Mutating a nanobody against a FAD-binding protein

The target is the FAD-binding FR-type domain-containing protein from Piscirickettsiaceae.

Target sequence: MSTPATLEAINGLTDDIAQLWLAPQAPYHWQAGDYLLIELAEDKRPFSIANAPNPAGRIELHIRHTHDDWYNRLFQHTAGATLQLSAPQQQYPPPRGDHPVLFVAGGTGFAPFKAHLEVMLQNGFAQPIRFYWGARSQADLYQDDLMRTWAANHPGLTYIPVLSEETWPGRCGLVADAVLEDMDTLSAWEIYLCGPWPMVEDARRRFTAQGASLIH

Starting nanobody, numbered sequentially: QVQLQESGGGLVQPGGSLRLSCAASGRTFSFELMSWFRQAPGKEREFVAVALREDGRTFYADSVQGRFTVSRDDAKNTVYLQMNSLKPEDTAVYYCAIILYDNGIRLVDYWGQGTQVTVSA

Folding the sequences together gives this model.
């Protein structure tokens, strides 16, 4: 059963990443860490919900335009259009609360962890949080200012952006390498991985070899 | 609803080559990963190679980089693994897999029956 939603806004985050704001036209109850499917024609594509539930009931998505036919059709929609959403499903459970949390995101894999952080920071999460965000270039760290602001205002949050295809004053290389350079052991951490399949597959294997036992 | 048929396995001498094929039938996907895994006797299944549908990017395990090439023919819904400079340690059952993975979300995996590759000195 799909839920119709009004596309209220499309904002450019980068040359090829857009922020979509959706207003469900019927009750739609999601949690931070959920994903949904957008249904177009005979096909459905999954997207992480990038924000926590809020009084206005507005849903934020971060969508990279990959220029295939499905995405071309999606991006022909303008503000005021109706999109069909499947029921939300859990992608990442909320942190347990008794472990320090490690988020490792690549590209738009940032979205579900932004949603979790909104809840965690609002509720005063008591354990350390380390957030690594890998991207090819600085432009693709499309909410870097938000993350820097959050880290400045929340002493338990450490934010580490990592660029793989640009030289800059910050960390360079692959995001999994940055984690393993910084951390001697991963066994105490509740770990969240989201991003391109090769990044996640490599990180899961290497972190498990380094003692990680709680990876989402 | 997706069925995978591997072919092309066999016995080969070290330094030789083999080409594996995997034809997929059933539903057509624009976001699927077509991939190869392998499992040697007594070992865990390991990733070998993957080809993305959208832009044709390919990724390889370190152990096969430079020797193996994955490619796909979307018109035939087929993925190929060209294996060159084969070594005895490449001996394994090779599995074709479609991983429904899009935007960081892994929905479901489909696996083939496997095809034996044996590299014998």
């Amino acid at each position: 059963m799909s839920t119709p939603a009004t596309l209220e806004a499309i904002n450019g985050l980068t040359d090829d990443i857009a922020q979509l704001w959706l207003a469900p036209q019927a009750p739609y109850h999601w949690q931070a860490g959920d994903y949904l499917l957008i249904e177009l024609a005979e096909d459905k594509r999954p997207f992480s919900i990038a924000n926590a539930p809020n009084p206005a009931g507005r849903i934020e998505l971060h969508i990279r335009h990959t220029h295939d036919d499905w995405y071309n059709r999606l991006f022909q929609h303008t503000a005021g259009a109706t999109l069909q959403l499947s029921a939300p499903q859990q992608q990442y459970p909320p942190p347990r609360g008794d472990h320090p949390v490690l988020f490792v995101a690549g590209g738009t894999g940032f979205a579900p962890f932004k949603a979790h952080l909104e809840v965690m920071l609002q509720n005063g999460f008591a354990q350390p949080i380390r957030f690594y965000w890998g991207a090819r270039s600085q432009a693709d760290l499309y909410q870097d200012d938000l993350m820097r602001t959050w880290a400045a205002n929340h002493p338990g949050l450490t934010y580490i952006p990592v660029l793989s295809e640009e030289t800059w004053p910050g960390r360079c290389g692959l995001v999994a390498d940055a984690v393993l350079e910084d951390m001697d052991t991963l066994s105490a951490w509740e770990i969240y991985l989201c991003g391109p399949w090769p990044m996640v597959e490599d990180a899961r294997r290497r972190f498990t070899a380094q003692g990680a036992s709680l990876i989402h | 609803q997706v069925q995978l048929q591997e072919s092309g396995g066999g016995l080969v001498q070290p330094g030789g080559s083999l080409r594996l094929s995997c034809a997929a039938s059933g539903r057509t996907f624009s976001f699927e990963l077509m991939s190869w895994f392998r499992q040697a006797p007594g070992k865990e299944r390991e990733f070998v190679a993957v080809a993305l549908r959208e832009d044709g990017r390919t990724f390889y395990a370190d152990s096969v980089q430079g020797r193996f090439t994955v490619s796909r023919d979307d018109a035939k819904n087929t993925v190929y693994l060209q294996m060159n400079s084969l070594k005895p340690e490449d001996t394994a059952v090779y599995y074709c897999a479609i991983i429904l993975y899009d935007n960081g979300i892994r929905l479901v995996d489909y696996w083939g029956q496997g095809t034996q590759v044996t590299v014998s000195a």

All structures and binding outcomes here are computational predictions, and none has been measured.

Problem: The nanobody's F59, in CDR2, rests on target P198. In CDR3, N103 has no steady partner and I105 lies against target Y35, P46 and Q91. What does F59Y+N103S+I105H do?

Solution: It scores far below the starting baseline, with no reliable pose. Making two greasy contact residues more polar may be the cost.

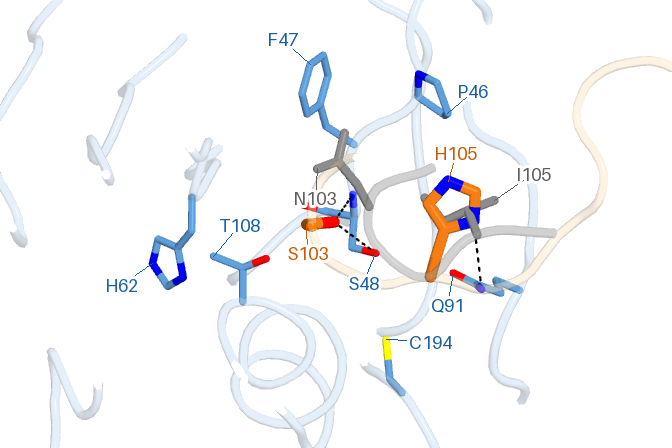
N103S and I105H near target P46, Q91 and T108, with old side chains gray, new ones orange and target residues blue. The close-ups each come from a single predicted structure, whose polar contacts are dashed; the text goes by what most predictions agree on, which may be fewer bonds.

Problem: In CDR3, D102 meets target P46, N103 is free and G104 grazes target Q91 and G195. How does D102S+N103D+G104M fare?

Solution: It ranks lower and cannot be placed confidently. Methionine may not fit where glycine sat, but no mutation is isolated.

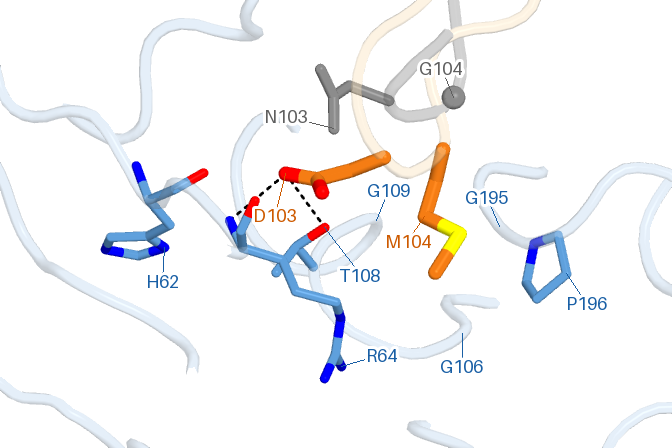
N103D and G104M near target T108, G109 and G195.

Problem: F31 in CDR1 lacks a steady contact, while L107 in CDR3 leans on target P46. What about F31N+L107E?

Solution: Predicted affinity falls. The pose shifts, N31 stays unengaged and E107 hydrogen-bonds to target Y35, apparently a poor trade for nonpolar packing.

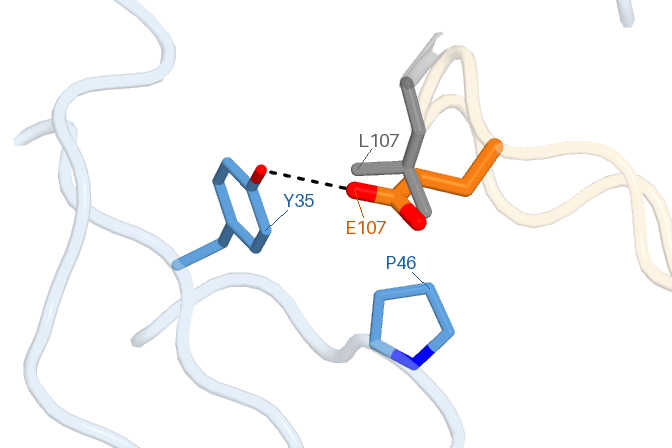
L107E beside target Y35 and P46.

Problem: The nanobody's S30 brushes target D68, E54 has no stable partner and I99 sits against target W197. Does S30Y+E54H+I99F help?

Solution: The variant underperforms in silico. Y30 and H54 add nothing and F99 loses the tryptophan, suggesting that a bigger ring fits worse there.

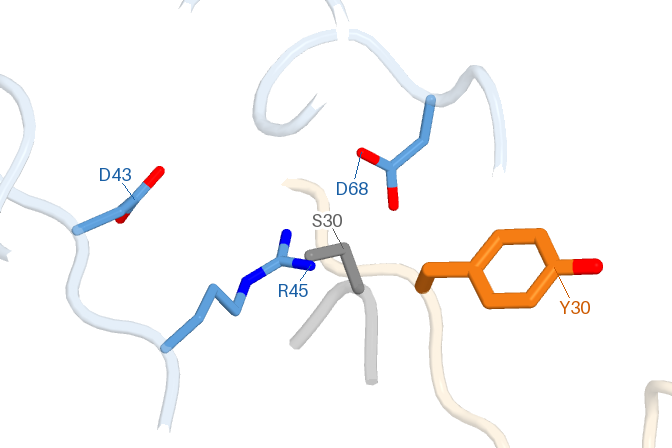
S30Y near target D43, R45 and D68.

Problem: With F59 on target P198, N103 free and L107 on target P46, how does F59I+N103F+L107K compare?

Solution: It brings a large predicted loss and an uncertain pose. Bulk at 103 or charge at 107 could be responsible.

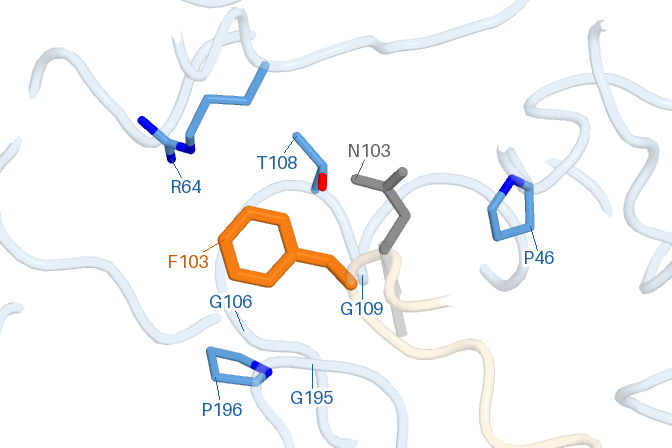
N103F near target T108, G109 and G195.

Problem: In CDR1, F31 is unengaged and L33 touches target W197. CDR3's Y101 hydrogen-bonds to the target's G195 backbone and covers P196 and W197. What follows from F31D+L33V+Y101S?

Solution: It scores below the baseline, without a dependable pose. Shrinking two neighbors of the tryptophan probably weakens their packing.

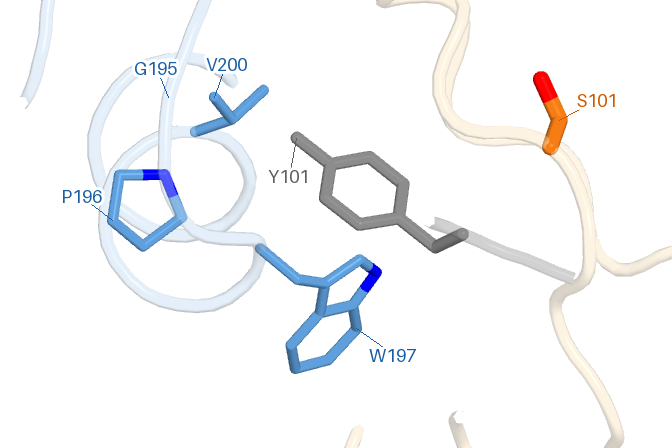
Y101S, overlaid on the baseline's pose, near target G195, P196 and W197.

Problem: Neither F29 nor F31 in CDR1 holds the target steadily, and D102 touches target P46. Where does F29S+F31D+D102I land?

Solution: It ranks far higher and becomes the baseline. S29 hydrogen-bonds to target R45 and D68, and S30 to target T66. D31 forms a salt bridge with target R45 and a hydrogen bond with Y71, despite the like charge of D68 nearby. I102 spreads across target R45, P46 and F47. Polar groups now face a polar patch and a hydrocarbon faces the proline, plausibly a better match, though credit cannot be divided.

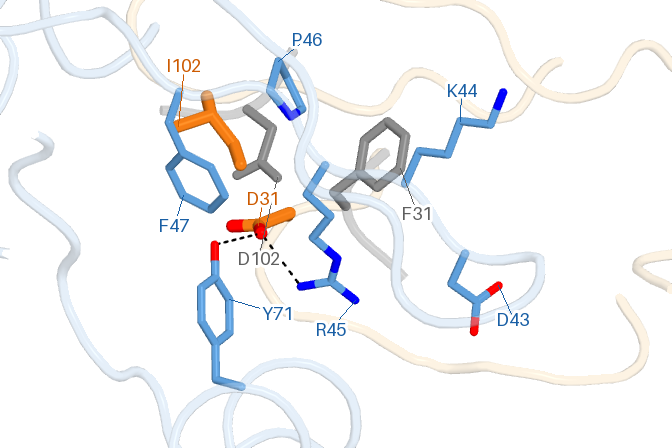
D102I and F31D near target R45, P46, F47 and Y71.

Problem: The nanobody's N103 now hydrogen-bonds to target T108 and, through its backbone, Q91, while touching G109 and C194. What does N103D do alone?

Solution: Predicted affinity rises, and the mutation is kept. D103 retains those hydrogen bonds and adds one to the target's G109 backbone. Target T108 and G109 are helical, and a carboxylate likely suits their exposed backbone NH groups better than an amide does.

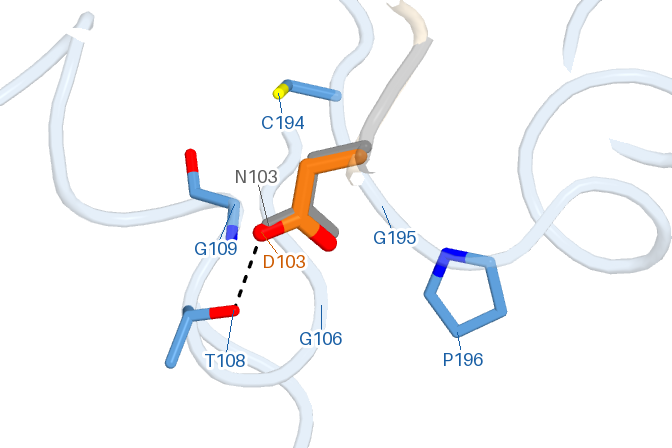
N103D beside target T108, G109 and C194.

Problem: The nanobody's D31 pairs with target R45, E54 now pairs with target R136, and D103 holds target T108 and G109. How does D31S+E54Y+D103Y perform?

Solution: It falls far below the baseline, with no trustworthy pose. Removing three acids that each had a partner is the likely cause.

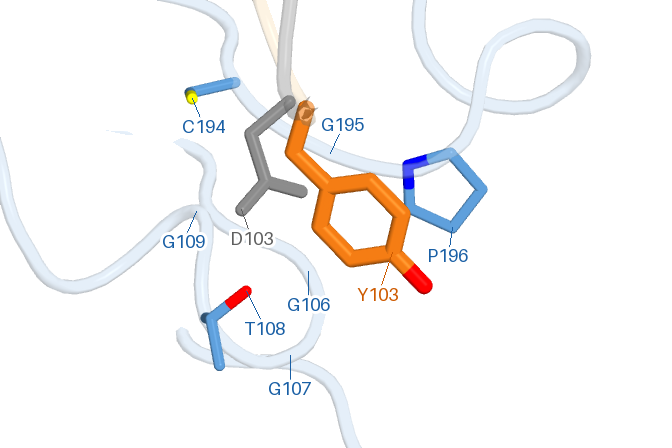
D103Y near target T108, G109 and C194.

Problem: The nanobody's F59 contacts target W197, P198 and E201; I102 contacts target R45, P46 and F47; and I105 contacts target Y35, P46, F47 and Q91. What comes of F59L+I102V+I105L?

Solution: The result is a predicted loss. L59 and L105 keep their partners, but the shorter V102 misses target R45. G104 gains a backbone bond to target G195 as D103 loses its own to target Q91, so small CDR3 shifts may matter.

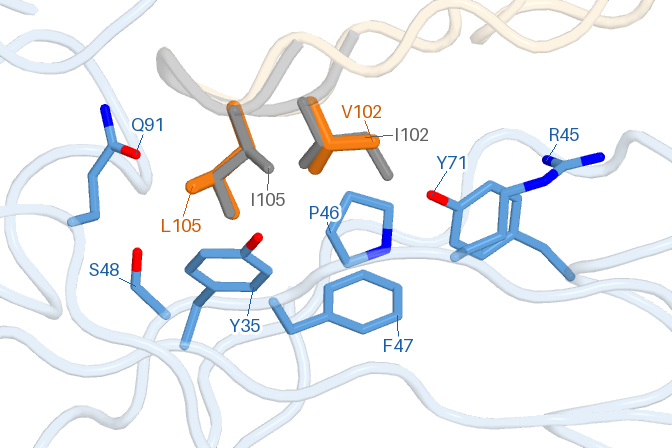
I105L and I102V near target Y35, R45, P46 and F47.

Problem: The nanobody's S29 hydrogen-bonds to target R45, R57 lies on target P198 and D103 grips target T108 and G109. What is the effect of S29F+R57S+D103N?

Solution: The variant ranks lower. F29 settles against target R45, D68 and W70, but S57 disengages and the E54 bridge to target R136 disappears. N103 gives up the bond to target G109, consistent with aspartate's earlier advantage.

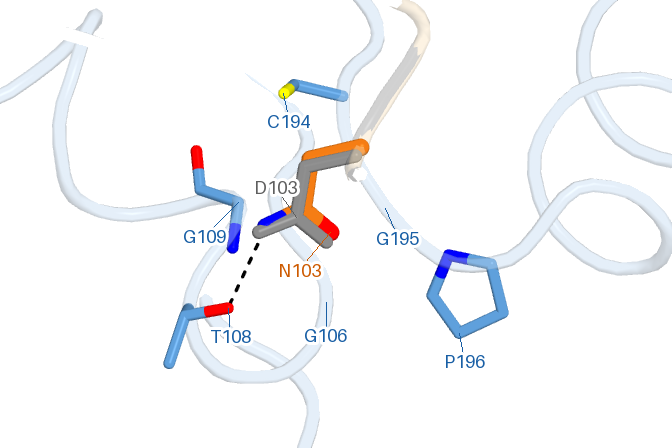
D103N beside target T108, G109 and C194.

Problem: S29 bonds to target R45, and F59 spans target W197, P198 and E201. How does S29N+F59L do?

Solution: It outperforms in silico and is carried forward. N29 rests on target D68, while L59 keeps target W197 and P198. D31 trades its bond to target Y71 for bonds to T66 and, by backbone, D68; S30 lets go of target T66. This CDR1 rearrangement may explain the gain, although neither mutation is tested alone.

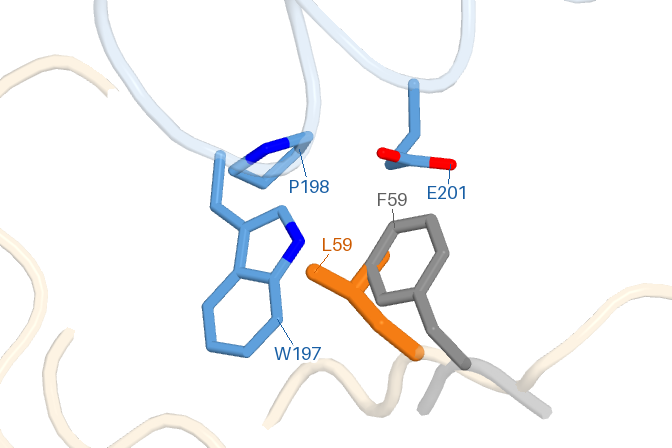
F59L beside target W197, P198 and E201.

Problem: D31 engages target R45, T66 and D68, and D103 engages target Q91, T108 and G109. What happens with D31Y+D103Q?

Solution: Predicted affinity drops sharply. Y31 keeps only a bond to target T66, and Q103 moves to target F47, R64 and Y71. Glutamine seems ill-fitted to the aspartate's site, and the nanobody's framework F47 also leaves target W197.

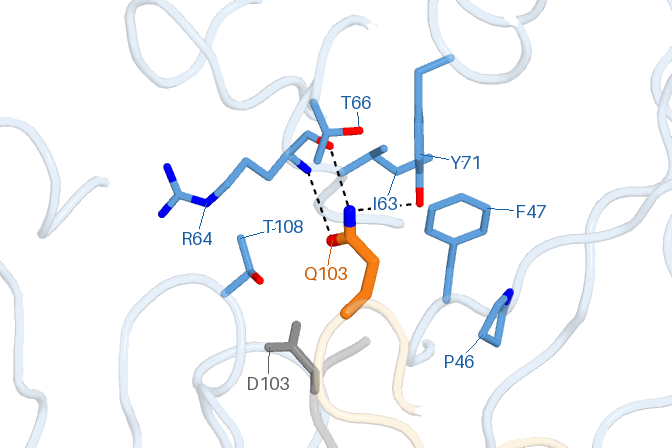
D103Q near target F47, R64, Y71 and T108.

Problem: D103 bonds to target Q91, T108 and G109, and L107 covers target P46. How does D103G+L107N rank?

Solution: It ranks far lower. G103 retains just the backbone bond to target Q91, and N107 only skims target Y35 and P46. CDR3 probably misses both the carboxylate and the leucine.

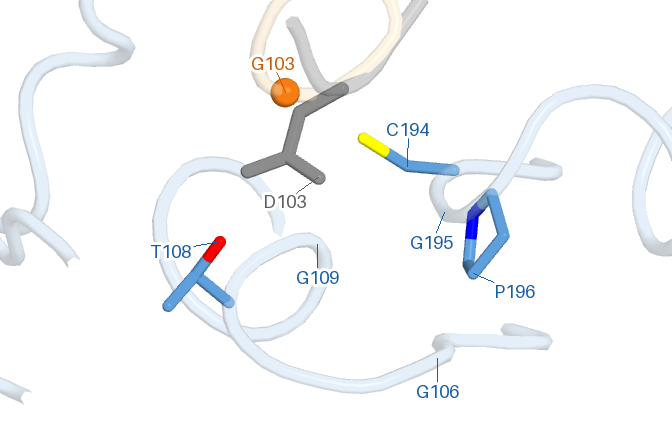
D103G near target T108, G109 and C194.

Problem: D31 bridges to target R45, L33 meets target W197 and I102 lies over target R45 and P46. What does D31Y+L33V+I102K yield?

Solution: The predicted loss is large. Y31 lies against target R45, D68 and Y71 without a salt bridge, and V33 hardly reaches target W197. K102 keeps only target P46, perhaps repelled by the arginine. A new bridge from R27 to target D43 does not compensate.

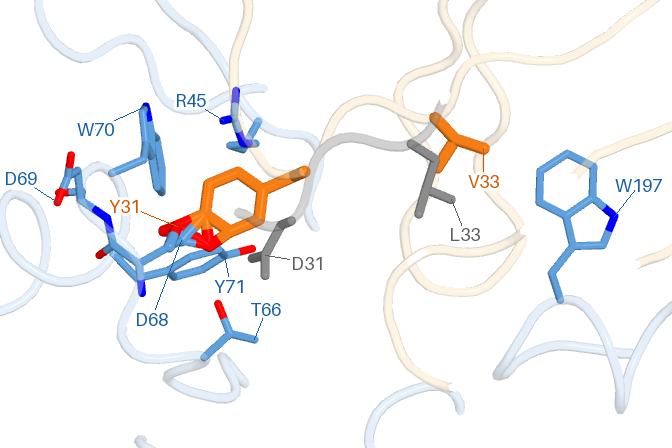
D31Y and L33V near target R45, D68, Y71 and W197.

Problem: L59 touches target W197 and P198, and I102 touches target R45 and P46. Does L59F+I102A improve matters?

Solution: It scores below the baseline. F59 regains target E201, but A102 loses target R45, as valine did, suggesting that reach matters. D31 also loses its hydrogen bonds to target T66 and D68.

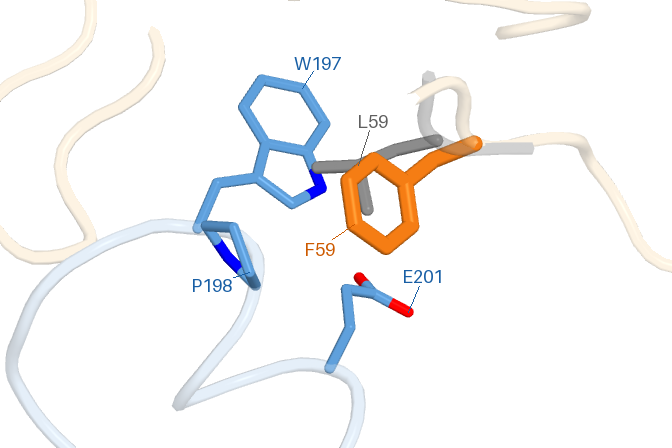
L59F beside target W197, P198 and E201.

Problem: D31 pairs with target R45 and hydrogen-bonds to target T66 and D68. What does D31Y do by itself?

Solution: Predicted affinity falls. Y31 hydrogen-bonds to target R45 and nestles against D68 and W70, while N29 leaves target D68. A neutral ring apparently cannot replace the aspartate's salt bridge and polar network.

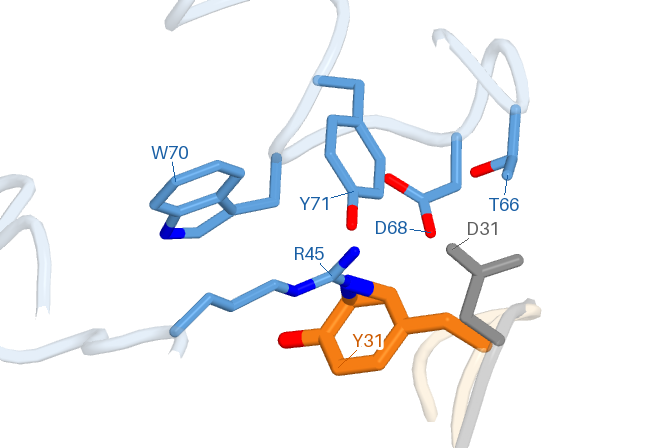
D31Y near target R45, T66, D68 and W70.

The best design is the S29N+F59L variant, which differs from the start by F29N+F31D+F59L+D102I+N103D. It ranks far higher than the start, and its predicted interface is confident.

Final sequence: QVQLQESGGGLVQPGGSLRLSCAASGRTNSDELMSWFRQAPGKEREFVAVALREDGRTLYADSVQGRFTVSRDDAKNTVYLQMNSLKPEDTAVYYCAIILYIDGIRLVDYWGQGTQVTVSA

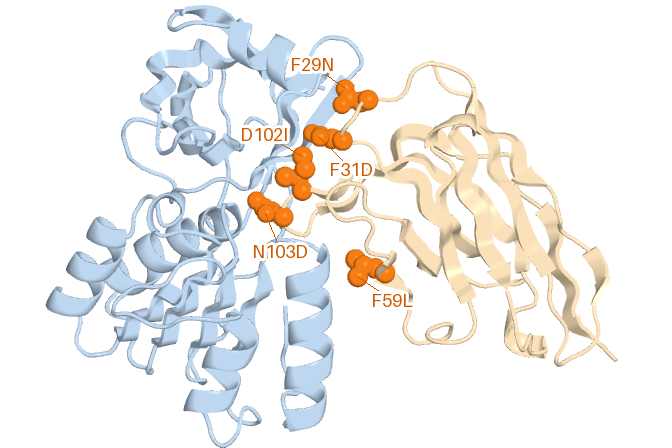
The final complex, with the target pale blue, the nanobody pale orange and side chains that differ from the start as orange spheres.

The predictions favor two small acids on the nanobody: D31 against target R45, T66 and D68, and D103 against target T108 and G109. These have the cleanest evidence, since single mutations place aspartate above tyrosine at 31 and above asparagine at 103.

They also favor nonpolar cover for two target patches. The nanobody's L33, F47, V50, L59, I99 and Y101 gather around target W197, while I102, I105 and L107 cover target P46, with I102 also reaching R45. Variants that shrink 33, 101 or 102, enlarge 99 or 103, or put polar groups at 105 or 107 all rank lower, so those changes look best avoided, though each was tried only alongside other mutations.